# Designing a minibinder for the NADH dehydrogenase 30 kDa subunit

A site that mixes aromatic and aliphatic side chains with charged ones poses a problem: a binder must cover the greasy surface without stranding polar groups away from water. Here that site belongs to an archaeal NADH dehydrogenase (ubiquinone) 30 kDa subunit, and the binder has 64 residues in three helices. All structures, and all gains, losses and ties in binding, are computed rather than measured.

Target: MKTEDVINMIKKRIDCEINIKEIPCGLKKIKRTNIFVNIKREDFRKFMDLLFEIQDYPHFAVISVTDLGEDMELLYHFTIDYGKQNDEKTISLRVKLPKNDLRIETITDLIPGAMISEREIHEMVGVDFIGLEDTRHFFLPENWPEGKYPWRRDETFPSEMLNKLYETWKEDDKDE

Starting binder: GRRAYIDRLRRAIRRQARRKGGRLSEARLERKARRLIRFADENGLVVQEPVIRFFEQFLEELAQ

Co-folded model of the target and the binder:
Amino acid sequence: MKTEDVINMIKKRIDCEINIKEIPCGLKKIKRTNIFVNIKREDFRKFMDLLFEIQDYPHFAVISVTDLGEDMELLYHFTIDYGKQNDEKTISLRVKLPKNDLRIETITDLIPGAMISEREIHEMVGVDFIGLEDTRHFFLPENWPEGKYPWRRDETFPSEMLNKLYETWKEDDKDE
Amino acid sequence: GRRAYIDRLRRAIRRQARRKGGRLSEARLERKARRLIRFADENGLVVQEPVIRFFEQFLEELAQ
Repeated sequence: MKTEDVINMIKKRIDCEINIKEIPCGLKKIKRTNIFVNIKREDFRKFMDLLFEIQDYPHFAVISVTDLGEDMELLYHFTIDYGKQNDEKTISLRVKLPKNDLRIETITDLIPGAMISEREIHEMVGVDFIGLEDTRHFFLPENWPEGKYPWRRDETFPSEMLNKLYETWKEDDKDE
Repeated sequence: GRRAYIDRLRRAIRRQARRKGGRLSEARLERKARRLIRFADENGLVVQEPVIRFFEQFLEELAQ
């Protein structure tokens, strides 16, 4: 499917900002196309349904997250036409969640393989993925203090663990 | 595997050292990276991407 057709399908259904980035790969006119789509949280589920209309079972890579201060920004990384070198496109879906309301619908009903990314972000940031059933810790110990999130840059940051790490780091420097 | 994580941490440690005006030998980089891995093991942190990202954030804070 041509990039223009994908963009037109999205903009027809959702009022959103779209930016395209094409990066030449090697000397052979092969280009990587990355489509950045910025949506409001209330359009998130509609976008997910539309993505499956564009292509059944798009490839999901990962969800990444950035602390923007007042918001946490989620970036969902999808690929359509995966493995088709001249047609492969990445779709990078950006959604901002205010820190006082960190909730978004799970996509595990559509893409079961997203579960580990959702659990990871729930555990490390505190996002509530509505409908995600298994939220047990996977990376942090069972006795990790509730409400402390290693990837946040605010009052929920685990300062006690950071202090332990800092002291370990200083001790290693002294052995020089 | 753990080798790849160690290599990522070595790169982050090298960046932190350069921002503080220093250089570390490859042996020292290896030792410091392995110390972070040992810290994770000692504190029940599972050595995978999320914990490595936490260590990278720590190193960035030290560089500032």

Below, residues numbered up to 64 are the binder's, and those from 65 upward are the target's. Each variant is made from, and compared with, the best design so far, called the template.

## R28F+K32R+F54R

Here R28F+K32R+F54R sharply lowers predicted binding, and no reliable complex emerges. In the template, R28 and K32 on helix 2 form salt bridges with the target's acidic patch (D172, D173, E176), while F54 on helix 3 rests against P150, F157 and M161. Removing a charge from the acidic patch and adding one to the nonpolar patch could both be costly.

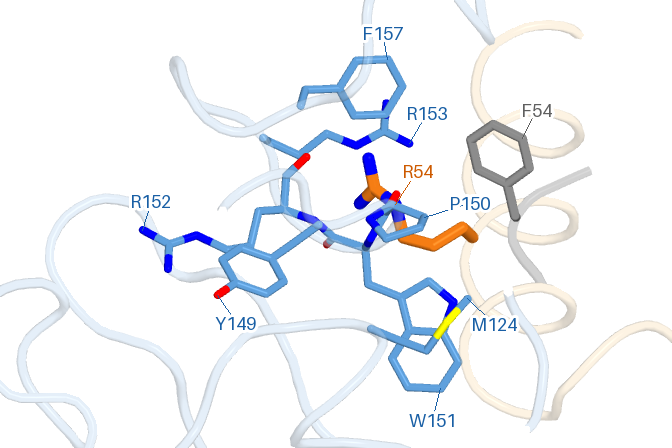
F54R overlaid on the template pose near P150, W151 and F157, with the old side chain gray, the new one orange and target residues blue. In every panel, a dashed line is a polar contact in that particular model; some don't hold up in repeat predictions, and the text doesn't count them.

## P50I+F54Y+E61Q

When P50I+F54Y+E61Q is introduced, the predicted complex is much weaker and its geometry uncertain. Template P50 fits among E120, M124, F139 and W151, whereas E61 only grazes R153. Branched isoleucine may not fit the proline's space, and tyrosine's hydroxyl may be unwelcome at 54.

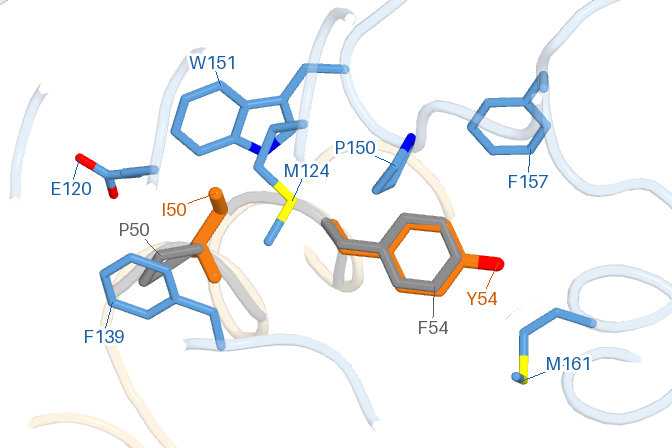
F54Y and P50I with target M124, F139, W151 and F157.

## L45I+F55H

In comparison to the template, the binder carrying L45I+F55H shows a large loss of predicted affinity, with no dependable pose. L45, in the loop before helix 3, contacts W144, and F55 contacts L165. Altered branching or a more polar ring could disturb this packing.

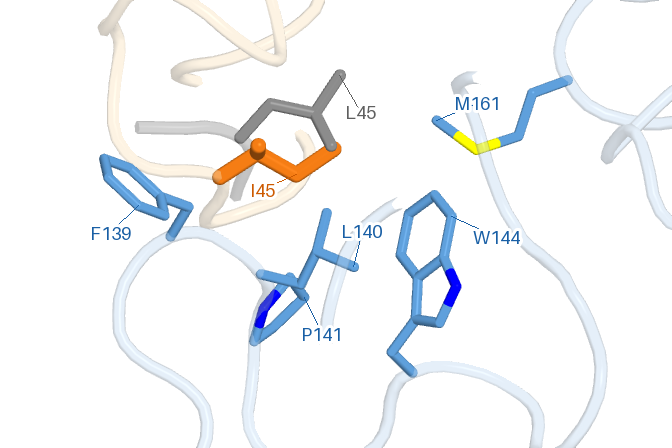
L45I with target L140, P141 and W144.

## L36Y+Q48D+P50E

With L36Y+Q48D+P50E in place, predicted binding falls steeply and the binder cannot be placed reliably. Template L36 on helix 2 touches W169, while loop residue Q48 and P50 share F139. The new carboxylates would face a largely nonpolar surface, with E50 also near the target's E120, a plausible source of repulsion.

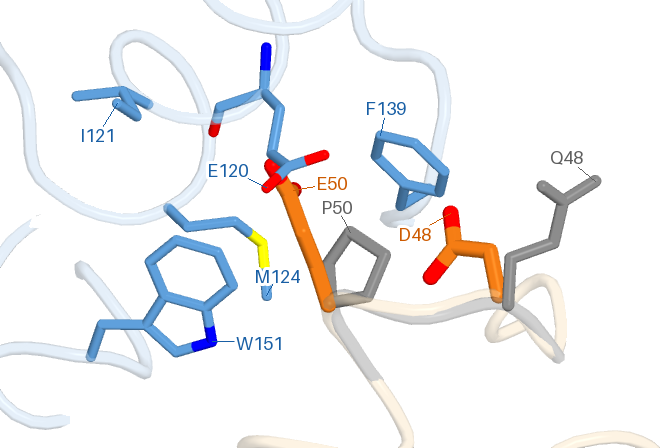
P50E and Q48D overlaid on the template pose near E120, M124 and F139.

## Q16M+Q57M

Here Q16M+Q57M raises predicted binding, and the variant becomes the template. On helix 1, M16 lies against W169, which glutamine scarcely reached. On helix 3, M57 gives up a hydrogen bond to the P150 backbone, keeps the R153 contact and adds W151. Flexible, nonpolar methionine probably suits these tryptophan surfaces.

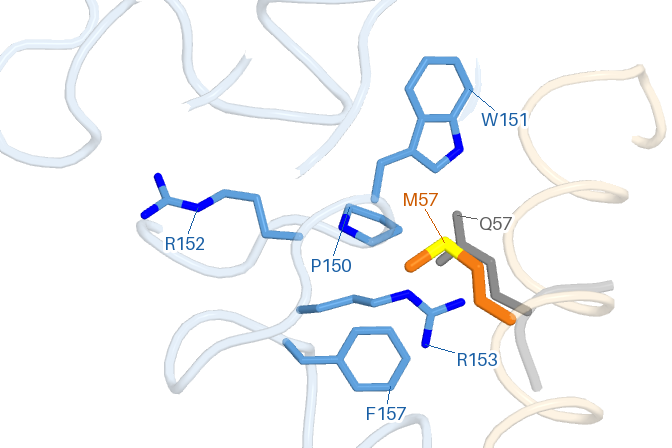
Q57M with target P150, W151 and R153.

## F54D+E61D

When F54D+E61D is introduced, the predicted complex is far weaker, with no trustworthy arrangement. Template F54 is surrounded by P150, F157, P158, M161 and L165, a poor setting for a small, charged aspartate. Shortening E61 may also break the salt bridge it now makes with R153.

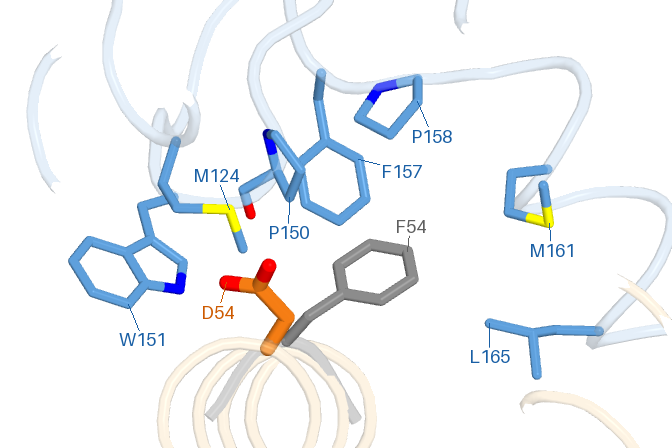
F54D overlaid on the template pose near P150, F157 and M161.

## K32H+L36Y+L59F

In comparison to the template, the binder carrying K32H+L36Y+L59F shows a large gain in predicted affinity, and all three edits are kept. H32 stays against W169 and replaces lysine's salt bridges with hydrogen bonds to W169 and D173. Y36 leaves W169 for L162 and L165, while F59 on helix 3 loosens leucine's contact with W169.

Elsewhere, F39 gains L162, L45 gains P141 and F54 gains W144, although contacts with K164 disappear. Broader nonpolar packing may explain the gain, but no edit can be credited alone.

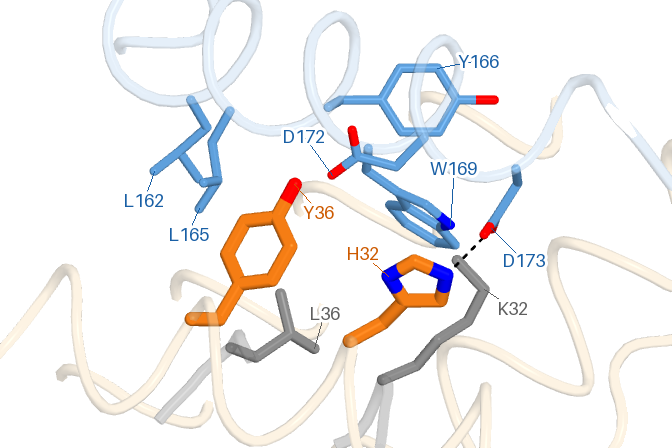
K32H and L36Y with target L162, L165, W169 and D173.

## R28Y+Y36M+F59E

With R28Y+Y36M+F59E in place, predicted binding drops sharply and no convincing pose remains. Tyrosine cannot replace R28's salt bridges to D173 and E176, and glutamate puts a charge near W169. Either could matter, as could losing the ring that contacts L162 and L165 from position 36.

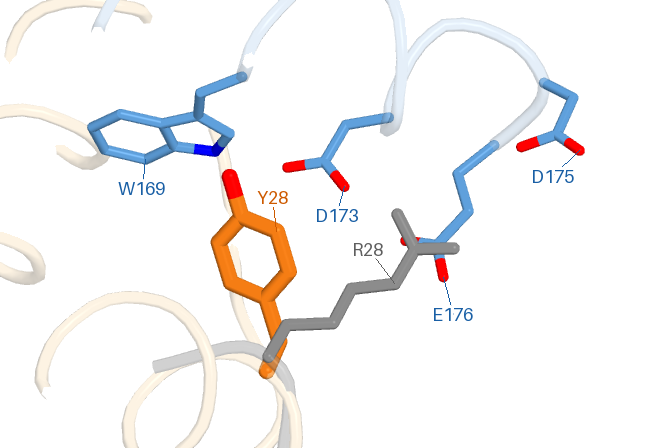
R28Y overlaid on the template pose near W169, D173 and E176.

## H32M+L45R+F58M

Here H32M+L45R+F58M greatly lowers predicted binding, leaving the pose unresolved. Methionine cannot reproduce H32's hydrogen bonds or the flat ring that F58, on helix 3, sets against F157, L162, N163 and Y166. Arginine also brings charge to L45's nonpolar niche among L140, P141 and W144.

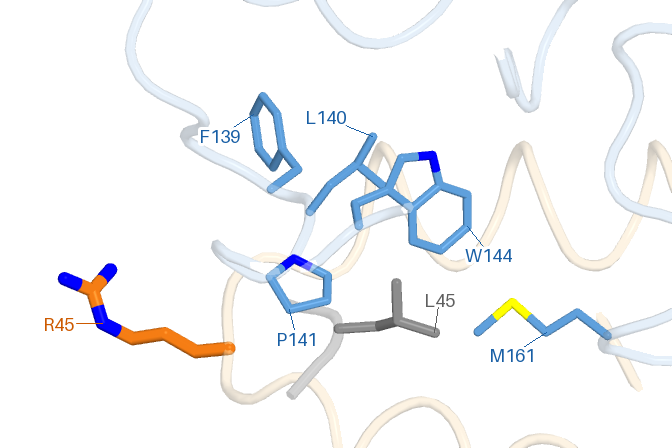
L45R overlaid on the template pose near L140, P141 and W144.

## R31V+Y36R+R53Y

When R31V+Y36R+R53Y is introduced, the predicted complex is much weaker and lacks a credible pose. In the template, R31 on helix 2 pairs with D173, and R53 on helix 3 lies against W151 while hydrogen bonding to the V65 backbone. Losing these arginines may hurt, as may placing a new one beside L162 and L165.

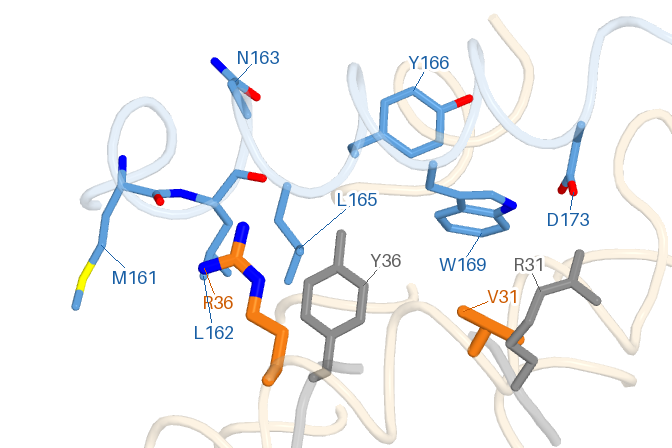
Y36R and R31V overlaid on the template pose near L162, L165 and D173.

## Y36V+L62I

In comparison to the template, the binder carrying Y36V+L62I shows about the same predicted affinity and is not adopted. V36 contacts W169 instead of L162 and L165, and I62 on helix 3 preserves leucine's contact with Y166. The M16–W169 and L45–P141 contacts lapse. Position 36 apparently tolerates a small nonpolar side chain.

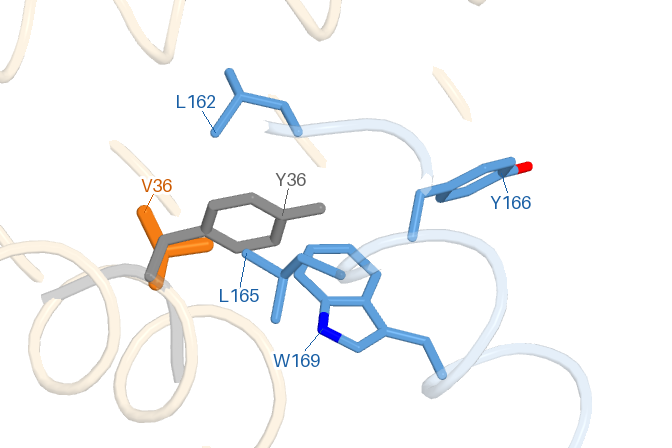
Y36V with target L162, L165 and W169.

## L24Y+F58Y

With L24Y+F58Y in place, predicted binding rises, and both edits enter the template. Y24, in the loop before helix 2, contacts W169 as leucine did. Y58 retains F157, L162 and Y166, adds S159, and hydrogen bonds to N163 and the backbone of L162 and N163. A hydroxyl that finds partners while its ring stays packed is a likely benefit, though Y24 may contribute.

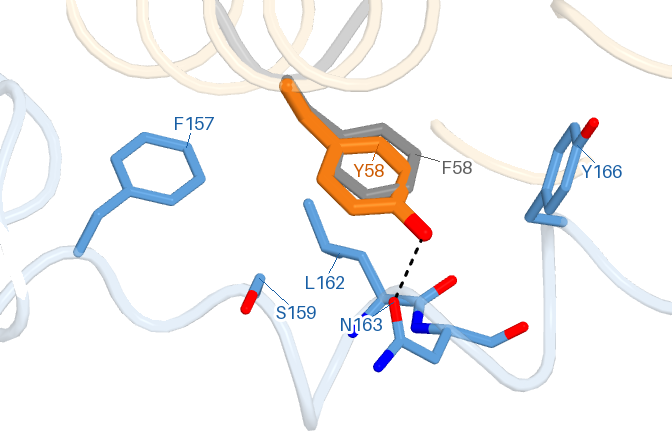
F58Y with target F157, S159, L162, N163 and Y166.

## M16Y+R31W+L45F

Here M16Y+R31W+L45F strongly lowers predicted binding, and the placement becomes unreliable. In this template M16 touches Y166, and R31 forms salt bridges with D172 and E176 that tryptophan cannot make. Phenylalanine keeps position 45 nonpolar but may be too bulky there.

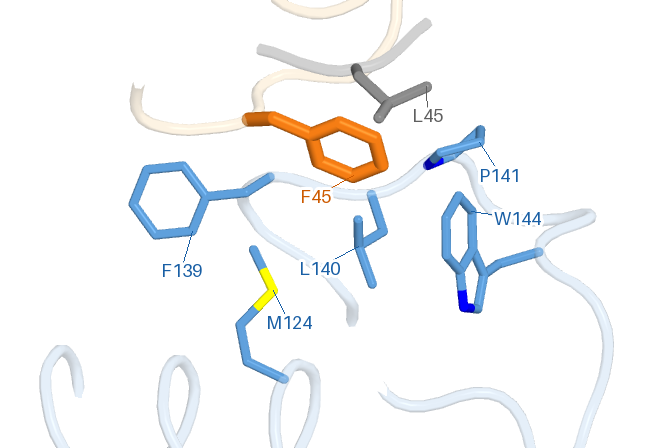
L45F overlaid on the template pose near L140, P141 and W144.

## F39L+F54M+M57Q

When F39L+F54M+M57Q is introduced, the predicted complex is weaker, so the template stands. L39 on helix 2 keeps M161 and L165 but loses L162. M54 holds P150 and F157 but loses W144, P158, M161 and L162. Q57 retains methionine's contacts and adds a hydrogen bond to the R152 backbone, which seems insufficient to offset the two lost rings.

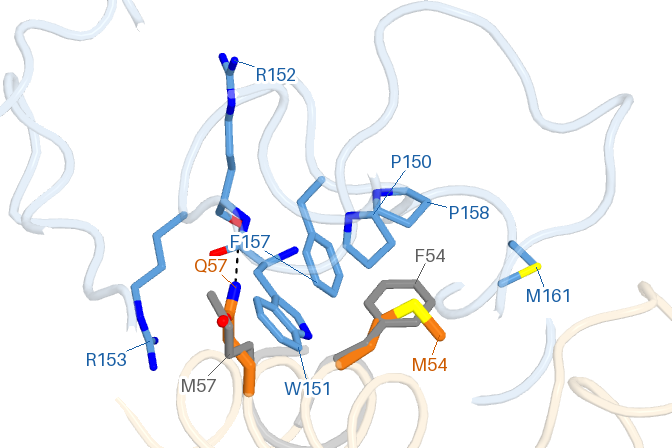
F54M and M57Q with target P150, R152, F157 and M161.

## M16Q+Y36L

In comparison to the template, the binder carrying M16Q+Y36L shows essentially unchanged predicted affinity and is set aside. Q16 nearly loses Y166, while L36 keeps L165 and exchanges L162 for W169. F59 now meets Y166 and W169, perhaps compensating. Since both edits restore starting residues, the earlier gains may owe more to positions 57, 32 or 59.

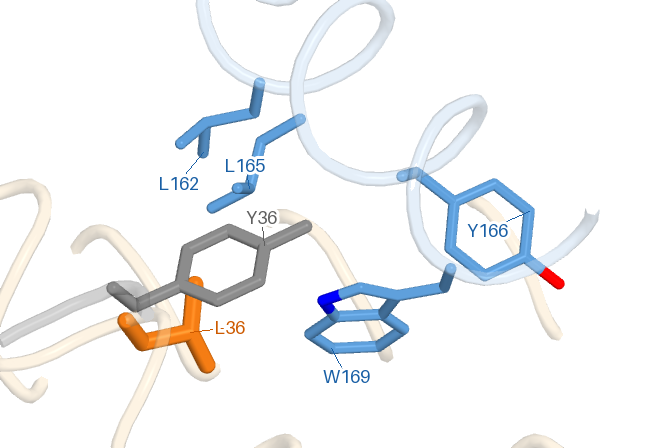
Y36L with target L162, L165 and W169.

## S25E+E60Q

With S25E+E60Q in place, predicted binding stays level, and the template is retained. Loop residue 25, formerly just within reach of E176, now brings a like charge close to it. On helix 3, Q60 replaces a salt bridge to R153 with a hydrogen bond, and Y58 loses its bond to the L162 backbone. The contacts alone do not explain why this costs so little.

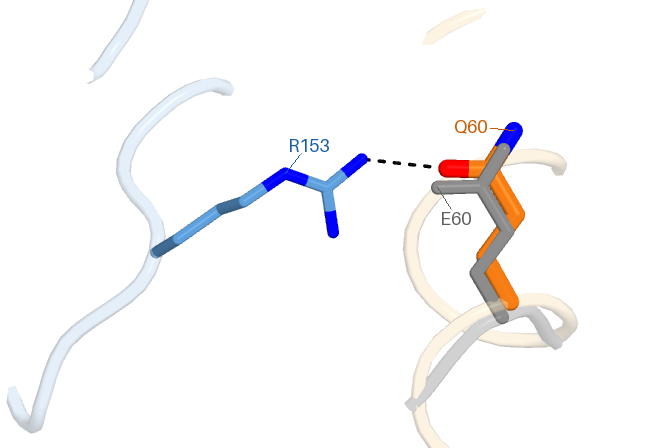
E60Q with target R153.

## Y36R+R53K+Y58F

Here Y36R+R53K+Y58F lowers predicted binding and is not kept. R36 trades packing on L162 and L165 for a hydrogen bond to T168. K53 still touches W151 but no longer bonds to V65. F58 loses tyrosine's hydrogen bonds and shifts from F157 and S159 toward L165 and W169. This is consistent with a useful hydroxyl at 58, without isolating it.

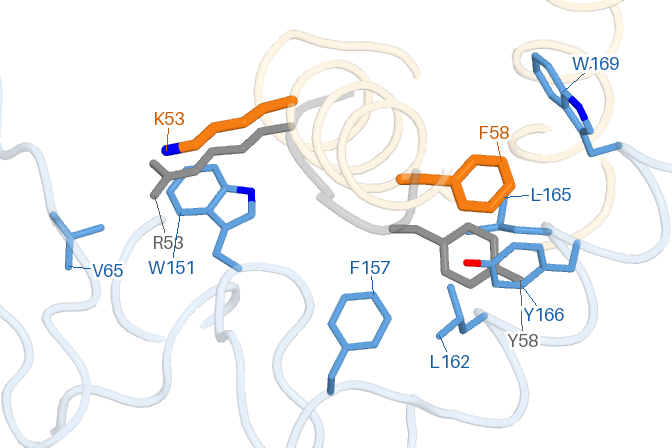
Y58F and R53K with target V65, W151, L162 and Y166.

## R31Y+L45I

When R31Y+L45I is introduced, the predicted complex is far weaker, with no well-defined pose. Tyrosine removes R31's charge from D172 and E176, and isoleucine reshapes the contact with L140, P141 and W144. Every variant altering either position fares badly, but neither is ever altered alone.

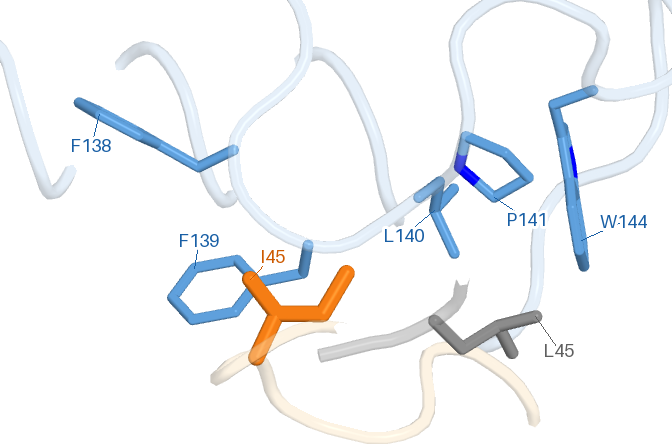
L45I overlaid on the template pose near L140, P141 and W144.

## What the target favors

The best design carries Q16M+L24Y+K32H+L36Y+Q57M+F58Y+L59F. It is predicted to bind far better than the starting binder, and its interface is modelled with confidence.

Final binder: GRRAYIDRLRRAIRRMARRKGGRYSEARLERHARRYIRFADENGLVVQEPVIRFFEMYFEELAQ

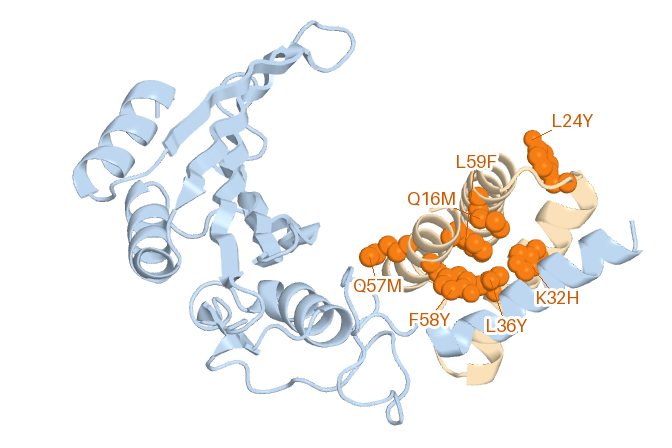
The final complex, with the target pale blue, the binder pale orange and side chains that differ from the start as orange spheres.

The predictions favor a nonpolar center with closely matched shapes: leucine at 45 against L140, P141 and W144, proline at 50 against F139 and W151, and phenylalanines at 39 and 54 over M161 and L162. Methionine at 57 suits W151, and tyrosine at 58 combines packing with hydrogen bonds around N163. Around W169, they favor tyrosine at 24 and histidine at 32, while position 36 accepts tyrosine, leucine or valine.

At the margins, the predictions favor arginines at 28 and 31 facing the acidic patch, and at 53 reaching the V65 backbone. They disfavor removing those arginines, adding charge at 45, 50 or 54, and even conservative replacements of L45 or F54. Because every variant combines edits, these preferences for individual positions remain inferences.